Scientist: The target is luciferin-binding protein from Renilla reniformis: PEVTASERAYHLRKMKTRMKRVDVTGDGFISREDYELIAVRIAKIAKLSAEKAEETRQEFLRVADQLGLAPGVRISVEEAAVNATDSLLKMKAEEKAMAVIQSLIMYDCIDTDKDGYVSLPEFKAFLQAVGPDITDDKAITCFNTLDFNKNGQISRDEFLVTVNDFLFGLEETALANAFYGDLL

The starting minibinder is: SPNKKMIFILIKAILTLTAKIVALIAKVPEKKKDEVFKEFNKVFSKATKTVDEAGETHKTDDKKAQKKIIKDLKDKLKLLQKFEKKVIKAIQ

In silico complex, binder last:
């Protein structure tokens, strides 16, 4: 496959953005604790009941388990971003499609009321959990970008389209600039 | 398996083309956007329901079921390809 240097740089920019957002502890490393803290922040921002907050925490820890983030595992943000770009870009088409479908575990985590759709409050809570300086107005703009059929919700289908573009797209899009907020 | 590989290839093709269509709709003249968008919603709903089902059922070893999924995905990809041409025509 003939990914140009410019295309790889763009892809790496996306992965650096992703990893910096996930590093919510701010220690320069991706760890299990980052996923737990994301869940805690979502619960606070979305004002979840204690029961829902605990459920969300367990779901994010399951995401960390799927990503191989056992207790004590720490991967630098920079290394994680480079590894993600190298790994994702060398995947065969079948592996790429599977990675996109498997991202639905994260969709389910964001859908805290479990109605099968991601609402603006749910998406805002996620986005502001990983980007505390992201304003309400910006979160609304990002939500509206991902809700491209304009029904007021982000469906599983819209999420899959967005994730496929984020993980594997090589041209800048509005979707990529909305998923974790503006590219850094 | 050749059938499972084809299912994944078709799923990715549908997702990639959908993102391309979304970007193209942004370029449609404002006068035409509402009509184009309404048709897009019908097409997208049909195409992605098949993608969701294929994502759940690709794990089966039943070759008859796999071939049905492949046919449905190919039909939905063709539907999206036809719609893409309509959107390109709507762009001056």
């Amino acid at each position: 496959p003939e990914v140009t240097a410019s295309e790889r740089a763009y892809h790496l920019r996306k992965m650096k953005t992703r990893m910096k957002r996930v590093d919510v502890t701010g220690d320069g490393f991706i760890s299990r604790e980052d996923y737990e803290l994301i869940a805690v922040r979502i619960a606070k921002i979305a004002k979840l009941s204690a029961e829902k907050a605990e459920e969300t925490r367990q779901e994010f820890l399951r995401v960390a388990d799927q990503l191989g983030l056992a207790p004590g595992v720490r991967i630098s943000v920079e290394e994680a971003a480079v590894n993600a770009t190298d790994s994702l870009l060398k995947m065969k088409a079948e592996e790429k499609a599977m990675a996109v479908i498997q991202s639905l575990i994260m969709y389910d985590c964001i859908d805290t009321d479990k109605d099968g759709y991601v609402s603006l409050p749910e998406f805002k809570a996620f986005l502001q959990a990983v980007g505390p300086d992201i304003t309400d107005d910006k979160a609304i703009t990002c939500f509206n970008t991902l809700d491209f059929n304009k029904n007021g919700q982000i469906s599983r289908d819209e999420f899959l389209v967005t994730v496929n573009d984020f993980l594997f797209g090589l041209e800048e899009t509005a979707l990529a600039n909305a998923f974790y907020g503006d590219l850094l | 398996s050749p059938n499972k590989k084809m299912i994944f290839i078709l799923i990715k093709a549908i997702l990639t083309l959908t993102a391309k269509i979304v970007a193209l709709i942004a370029k449609v003249p404002e006068k035409k956007k509402d009509e184009v968008f309404k048709e897009f919603n019908k097409v997208f709903s049909k195409a992605t329901k098949t993608v969701d089902e294929a994502g759940e059922t690709h794990k089966t070893d039943d070759k008859k079921a796999q071939k049905k999924i492949i046919k449905d995905l190919k039909d939905k990809l063709k539907l999206l390809q036809k719609f893409e041409k309509k959107v390109i025509k709507a762009i001056q």

Every structure and outcome here is a computed prediction, not a laboratory measurement.

Binder Phe8 rests against target Glu94, Ala97, Met98 and Ile101, and binder Asp52 lies near the like-charged target Asp157. With phenylalanine 8 to tyrosine and aspartate 52 to glutamine, would binding get stronger?

Colleague: No, it is predicted to weaken greatly. No reliable binding arrangement emerges, so neither substitution can be singled out.

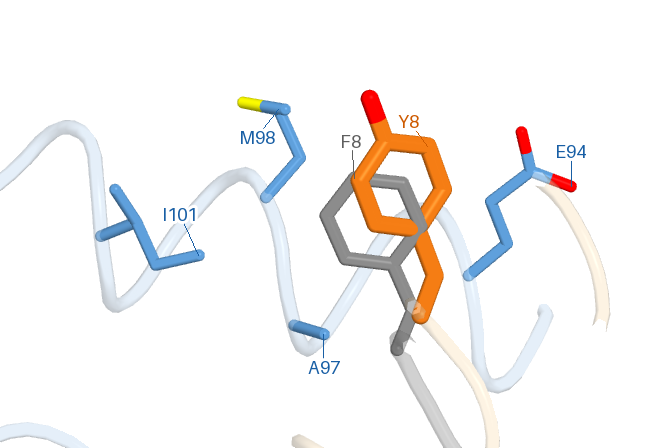
Phenylalanine 8 to tyrosine near target Glu94, Ala97, Met98 and Ile101, with the old side chain gray, the new orange and target residues blue. Dashes in these pictures mark polar contacts in a single prediction; only those that persist from model to model count as bonds in the text.

Scientist: Val22, on the binder's first helix, touches the target's loop residue Phe148. Does valine 22 to tryptophan make a weaker binder?

Colleague: Yes, a much weaker one in the prediction. Tryptophan meets target Phe148 and Lys150 and hydrogen-bonds to the Thr145 backbone, but binder Asn41 loses its bond to target Asn149, and binder Phe8 leaves target Ile101. The bulky ring may shift the binder.

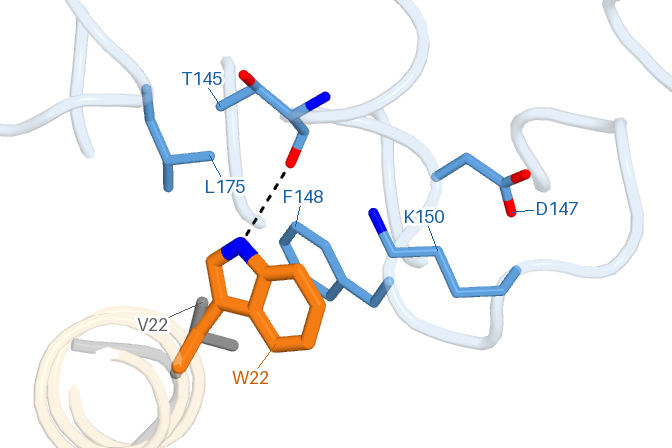
Valine 22 to tryptophan near target Thr145, Phe148 and Lys150.

Scientist: Binder Lys12 lies against target Lys96 and Phe168, and binder Thr16 hydrogen-bonds to target Asn164. Is lysine 12 to glutamine with threonine 16 to serine a gain or a loss?

Colleague: Probably a loss in predicted binding. Both new residues hydrogen-bond to Asn164, but binder Phe8 slips off target Met98 and Ile101, and binder Asn41 loses its bond. Those losses may outweigh the gains.

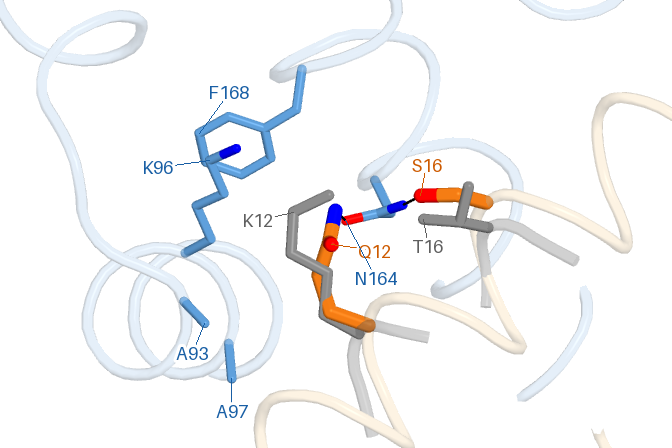
Lysine 12 to glutamine and threonine 16 to serine near target Lys96, Asn164 and Phe168.

Scientist: Binder Lys5 touches target Glu94. Would lysine 5 to arginine strengthen binding?

Colleague: No, modelled binding probably weakens. Arginine keeps the contact and adds a salt bridge to Glu94, so the contacts don't explain the result.

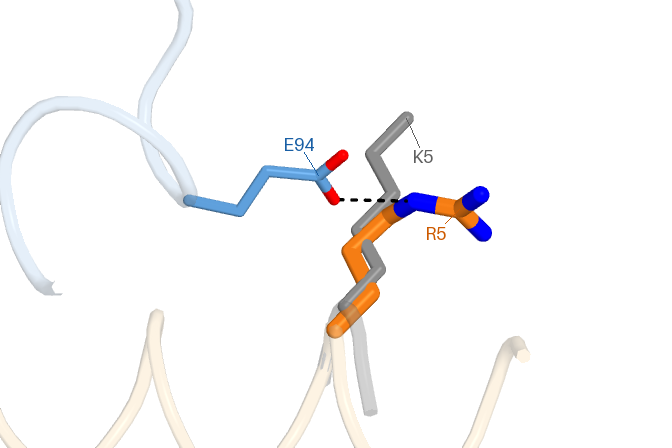
Lysine 5 to arginine beside target Glu94.

Scientist: Binder Ala19 grazes target Val161 and Leu175, while binder Val22 meets target Phe148. Does alanine 19 to phenylalanine with valine 22 to methionine weaken binding?

Colleague: Yes, the design is predicted to be far weaker, with no dependable placement. Two larger side chains a helical turn apart may crowd the interface.

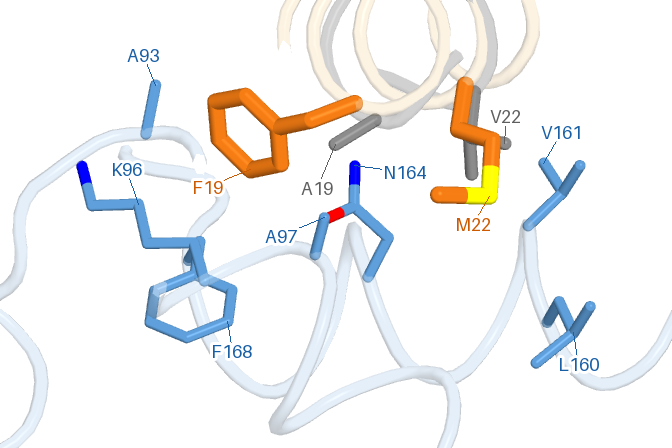
Alanine 19 to phenylalanine and valine 22 to methionine, with the old binder overlaid on the new pose, near target Lys96, Val161 and Asn164.

Scientist: Binder Phe8 covers the target helix from Glu94 to Ile101, and binder Ile11 also touches Ile101. Is phenylalanine 8 to arginine with isoleucine 11 to phenylalanine a gain or a loss?

Colleague: A large predicted loss, and the binder's position becomes uncertain. A charge on that mostly nonpolar patch could be responsible, as could the added bulk beside it.

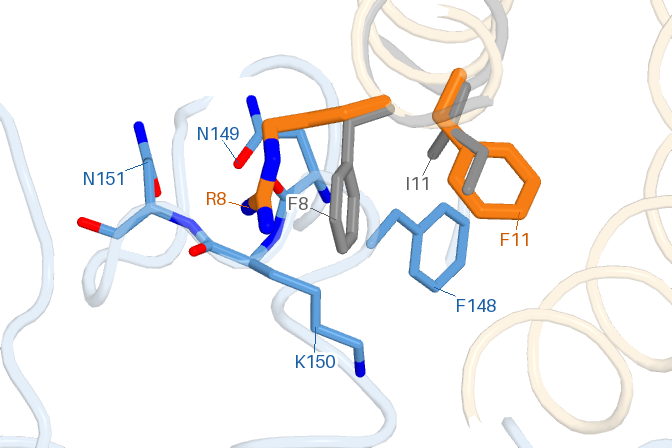
Phenylalanine 8 to arginine and isoleucine 11 to phenylalanine, with the old binder overlaid on the new pose, near target Phe148 through Asn151.

Scientist: Asn41, on the binder's second helix, touches target Asn149 and hydrogen-bonds to its backbone. Would asparagine 41 to leucine strengthen binding?

Colleague: No, it is expected to weaken sharply, and no convincing complex forms. Leucine's side chain cannot hydrogen-bond, which may suit this polar stretch of loop poorly.

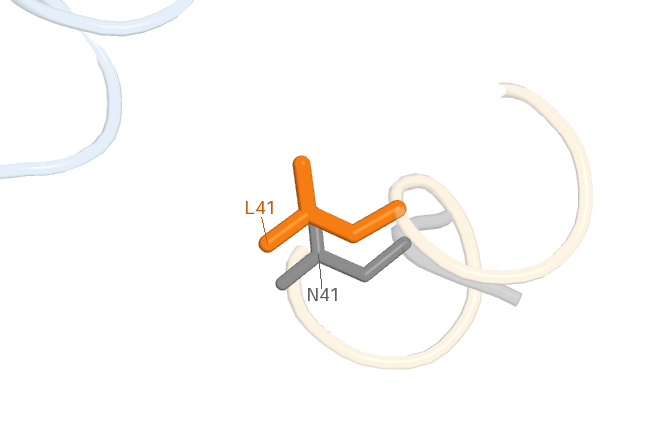
Asparagine 41 to leucine, with the old binder overlaid on the new pose and no target residue close enough to draw.

Scientist: Binder Phe37 lies across target Phe148, Asn149 and Lys150, and binder Thr48 hydrogen-bonds to target Asp157. Does phenylalanine 37 to glutamine with threonine 48 to glutamate make a weaker binder?

Colleague: Probably, according to the prediction. Gln37 trades the ring's packing for a bond to the Phe148 backbone. Glu48 bonds to target Ser155 but puts negative charge beside Asp157. Either lost packing or repulsion could hurt.

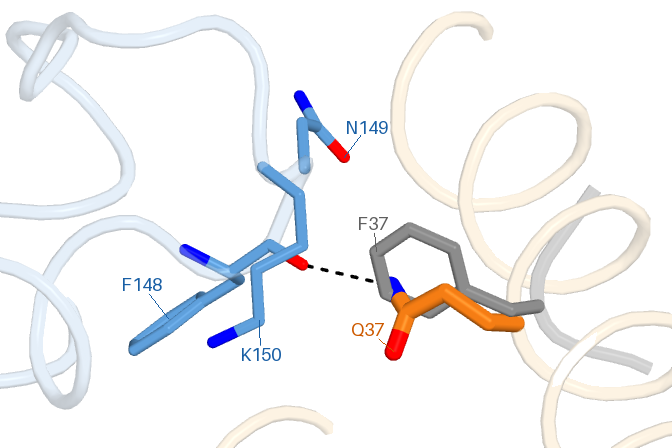
Phenylalanine 37 to glutamine near target Phe148, Asn149 and Lys150.

Scientist: Binder His58 leans on target Met98. Is histidine 58 to tryptophan a gain or a loss?

Colleague: A heavy computed loss, without a trustworthy pose. The larger ring may not fit against Met98.

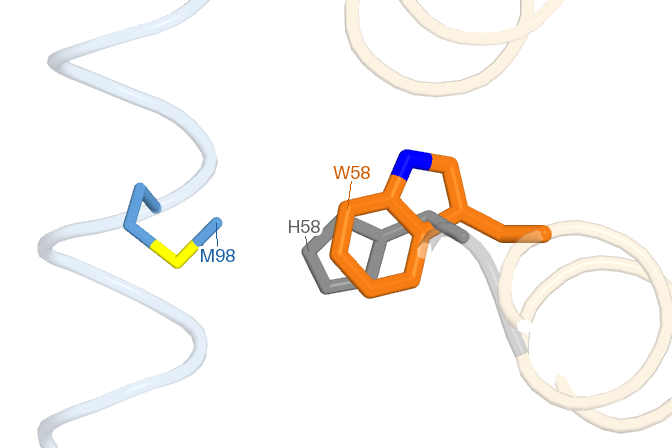
Histidine 58 to tryptophan beside target Met98.

Scientist: Binder Thr18 touches target Phe148 and Val161. Would threonine 18 to isoleucine strengthen binding?

Colleague: No, predicted binding falls steeply. Isoleucine keeps only Val161, binder Leu15 loses target Leu160 and Val161, and binder Lys12 comes near the like charge of target Lys96. Even modest extra bulk here may disturb neighboring packing.

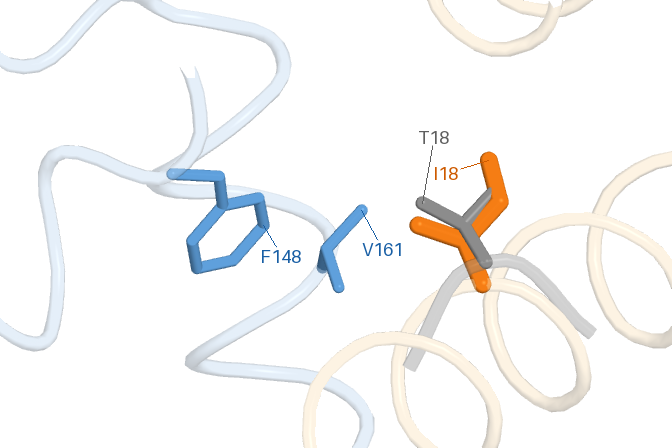
Threonine 18 to isoleucine near target Phe148 and Val161.

Scientist: Binder Phe40 also meets target Phe148. Does phenylalanine 40 to tyrosine weaken binding?

Colleague: Yes, greatly, in a prediction that settles on no clear arrangement. Tyrosine adds only a hydroxyl, which may lack room or a polar partner there.

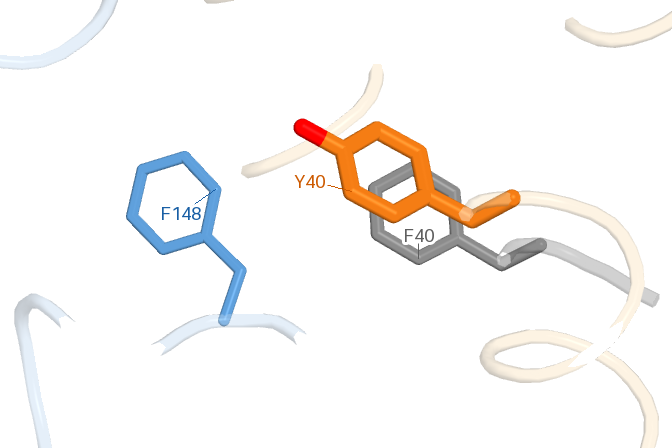
Phenylalanine 40 to tyrosine beside target Phe148.

Scientist: Back at binder Thr18, against target Phe148 and Val161, is threonine 18 to tryptophan a gain or a loss?

Colleague: A large modelled loss, with the binder not reliably placed. Together with isoleucine, this suggests the position needs something small, perhaps polar too. The starting design remains the template.

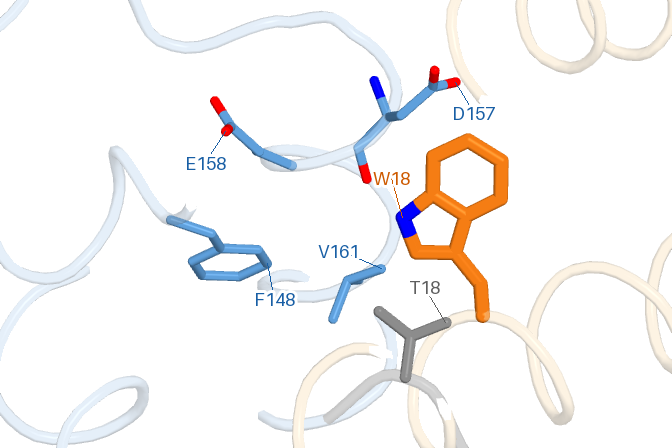
Threonine 18 to tryptophan near target Phe148, Asp157, Glu158 and Val161.

Scientist: Binder Val22 contacts just target Phe148. Would valine 22 to tyrosine strengthen binding?

Colleague: Yes, it is predicted to get stronger, and this design becomes the template. Tyrosine keeps Phe148, reaches target Leu175 and hydrogen-bonds to the target's Thr145 backbone. Binder Lys12 gains a bond to target Asn164, though binder Asn41 loses its own to target Asn149. Tryptophan also bonds to Thr145, so the difference may be the smaller ring's fit.

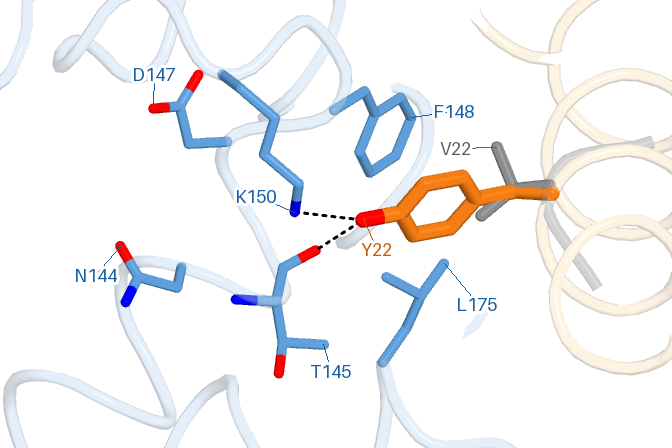
Valine 22 to tyrosine near target Thr145, Phe148 and Leu175.

Scientist: In this template, binder Ile9 touches target Ala93. Binder Lys12 contacts target Lys96, Ala97 and Phe168 and bonds to Asn164. Does isoleucine 9 to valine with lysine 12 to leucine make a weaker binder?

Colleague: Not weaker, just about equivalent in the prediction, so the template stays. Val9 only brushes Ala93, while Leu12 sits against Ala93, Lys96 and Ala97. Its nonpolar packing may offset the lost hydrogen bond.

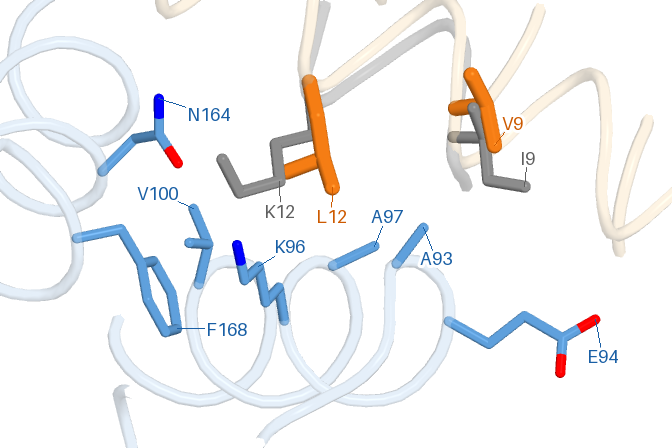
Lysine 12 to leucine and isoleucine 9 to valine near target Ala93, Lys96, Ala97 and Asn164.

Scientist: Starting from those same lysine contacts, is lysine 12 to leucine alone a gain or a loss?

Colleague: Seemingly neither; it is a predicted wash, and the template keeps lysine. Leucine makes the same contacts as before, and binder Ile9 leaves target Ala93. Neither that contact nor lysine's bond to target Asn164 appears essential.

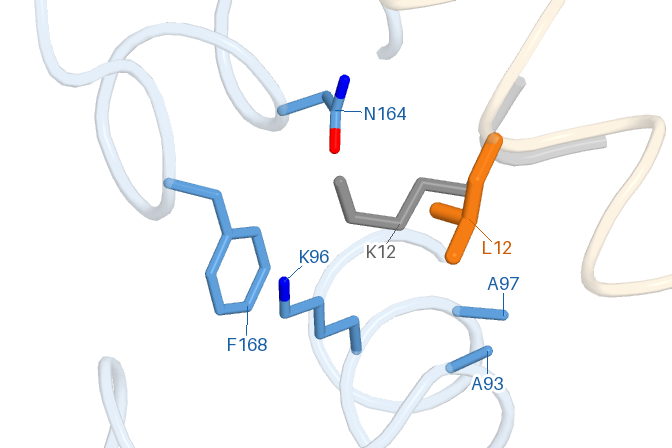
Lysine 12 to leucine near target Ala93, Lys96, Ala97, Asn164 and Phe168.

Scientist: Gly55, on the binder's second helix, has no consistent target contact. Would glycine 55 to isoleucine strengthen binding?

Colleague: Yes, modelled binding gets stronger, and Ile55 joins Tyr22 in the template. It reaches target Ile101, plausibly covering nonpolar surface that glycine cannot. Replacing a flexible glycine may also steady the helix.

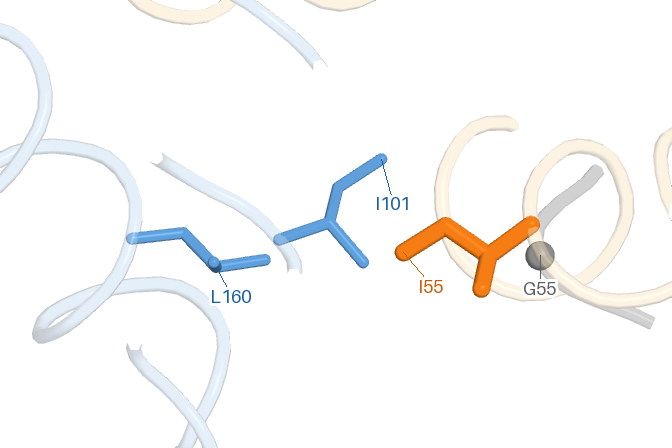
Glycine 55 to isoleucine near target Ile101 and Leu160.

Scientist: Binder Ile11 now only skims target Ile101. Binder Tyr22 touches target Phe148 and Leu175 and bonds to Thr145 and Lys150. Does isoleucine 11 to methionine with tyrosine 22 to valine weaken binding?

Colleague: Yes, it is predicted to be far weaker, so the template stands. Met11 reaches Ile101, Val22 keeps only Phe148, and binder Lys12 loses packing against target Asn164 and Phe168. Methionine may shift the helix, or tyrosine's bonds may be missed; this design cannot separate the two.

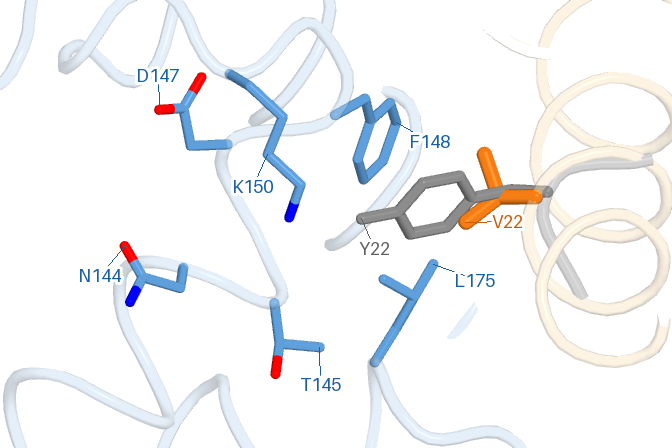
Tyrosine 22 to valine near target Thr145, Phe148, Lys150 and Leu175.

Scientist: Binder Phe8 still rests on target Glu94, Ala97, Met98 and Ile101, and binder Tyr22 holds the same loop. Is phenylalanine 8 to leucine with tyrosine 22 to valine a gain or a loss?

Colleague: A predicted gain, and both substitutions enter the template. Leu8 keeps those contacts except Ile101, which binder Ile55 covers. Val22 touches target Phe148, and binder Thr18 regains its contact with that ring. The smaller pair may let the first helix seat better, though neither substitution is tested alone on this template.

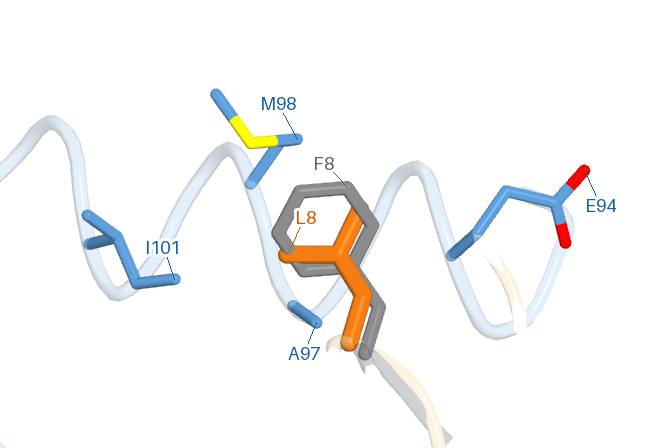
Phenylalanine 8 to leucine near target Glu94, Ala97, Met98 and Ile101.

Scientist: Which design is best overall?

Colleague: That one, with a confidently modelled interface and far better predicted binding than the start. Position 22 is valine again, so it differs from the start only by phenylalanine 8 to leucine and glycine 55 to isoleucine.

Its sequence is: SPNKKMILILIKAILTLTAKIVALIAKVPEKKKDEVFKEFNKVFSKATKTVDEAIETHKTDDKKAQKKIIKDLKDKLKLLQKFEKKVIKAIQ

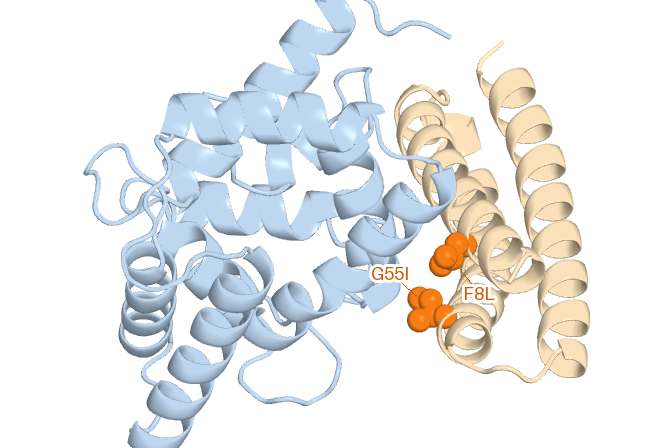
The whole final complex, target pale blue and binder pale orange, with side chains that differ from the start as orange spheres.

Scientist: What does this target want from a binder?

Colleague: The predictions favor closely fitted nonpolar side chains. Binder Leu8 and Ile55, helped by His58, cover the target helix bearing Ala97, Met98 and Ile101, and binder Leu15 sits on target Leu160 and Val161. Around target Phe148, they favor a binder with small Thr18, aromatic Phe40 and Phe44, and valine or tyrosine at 22, depending on the other residues.

They also favor keeping polar binder residues at Thr16, Asn41 and Thr48, facing target Asn164, Asn149 and Asp157 respectively. Binder position 12 accepts lysine or leucine.

In the binder, they disfavor tryptophan at 18, 22 or 58, isoleucine at 18, tyrosine at 40, leucine at 41 and probably arginine at 5. New charges at 8 or 48 are suspect too, though each appears only alongside another substitution. Overall, the predictions favor covering open nonpolar surface while preserving the packing already in place.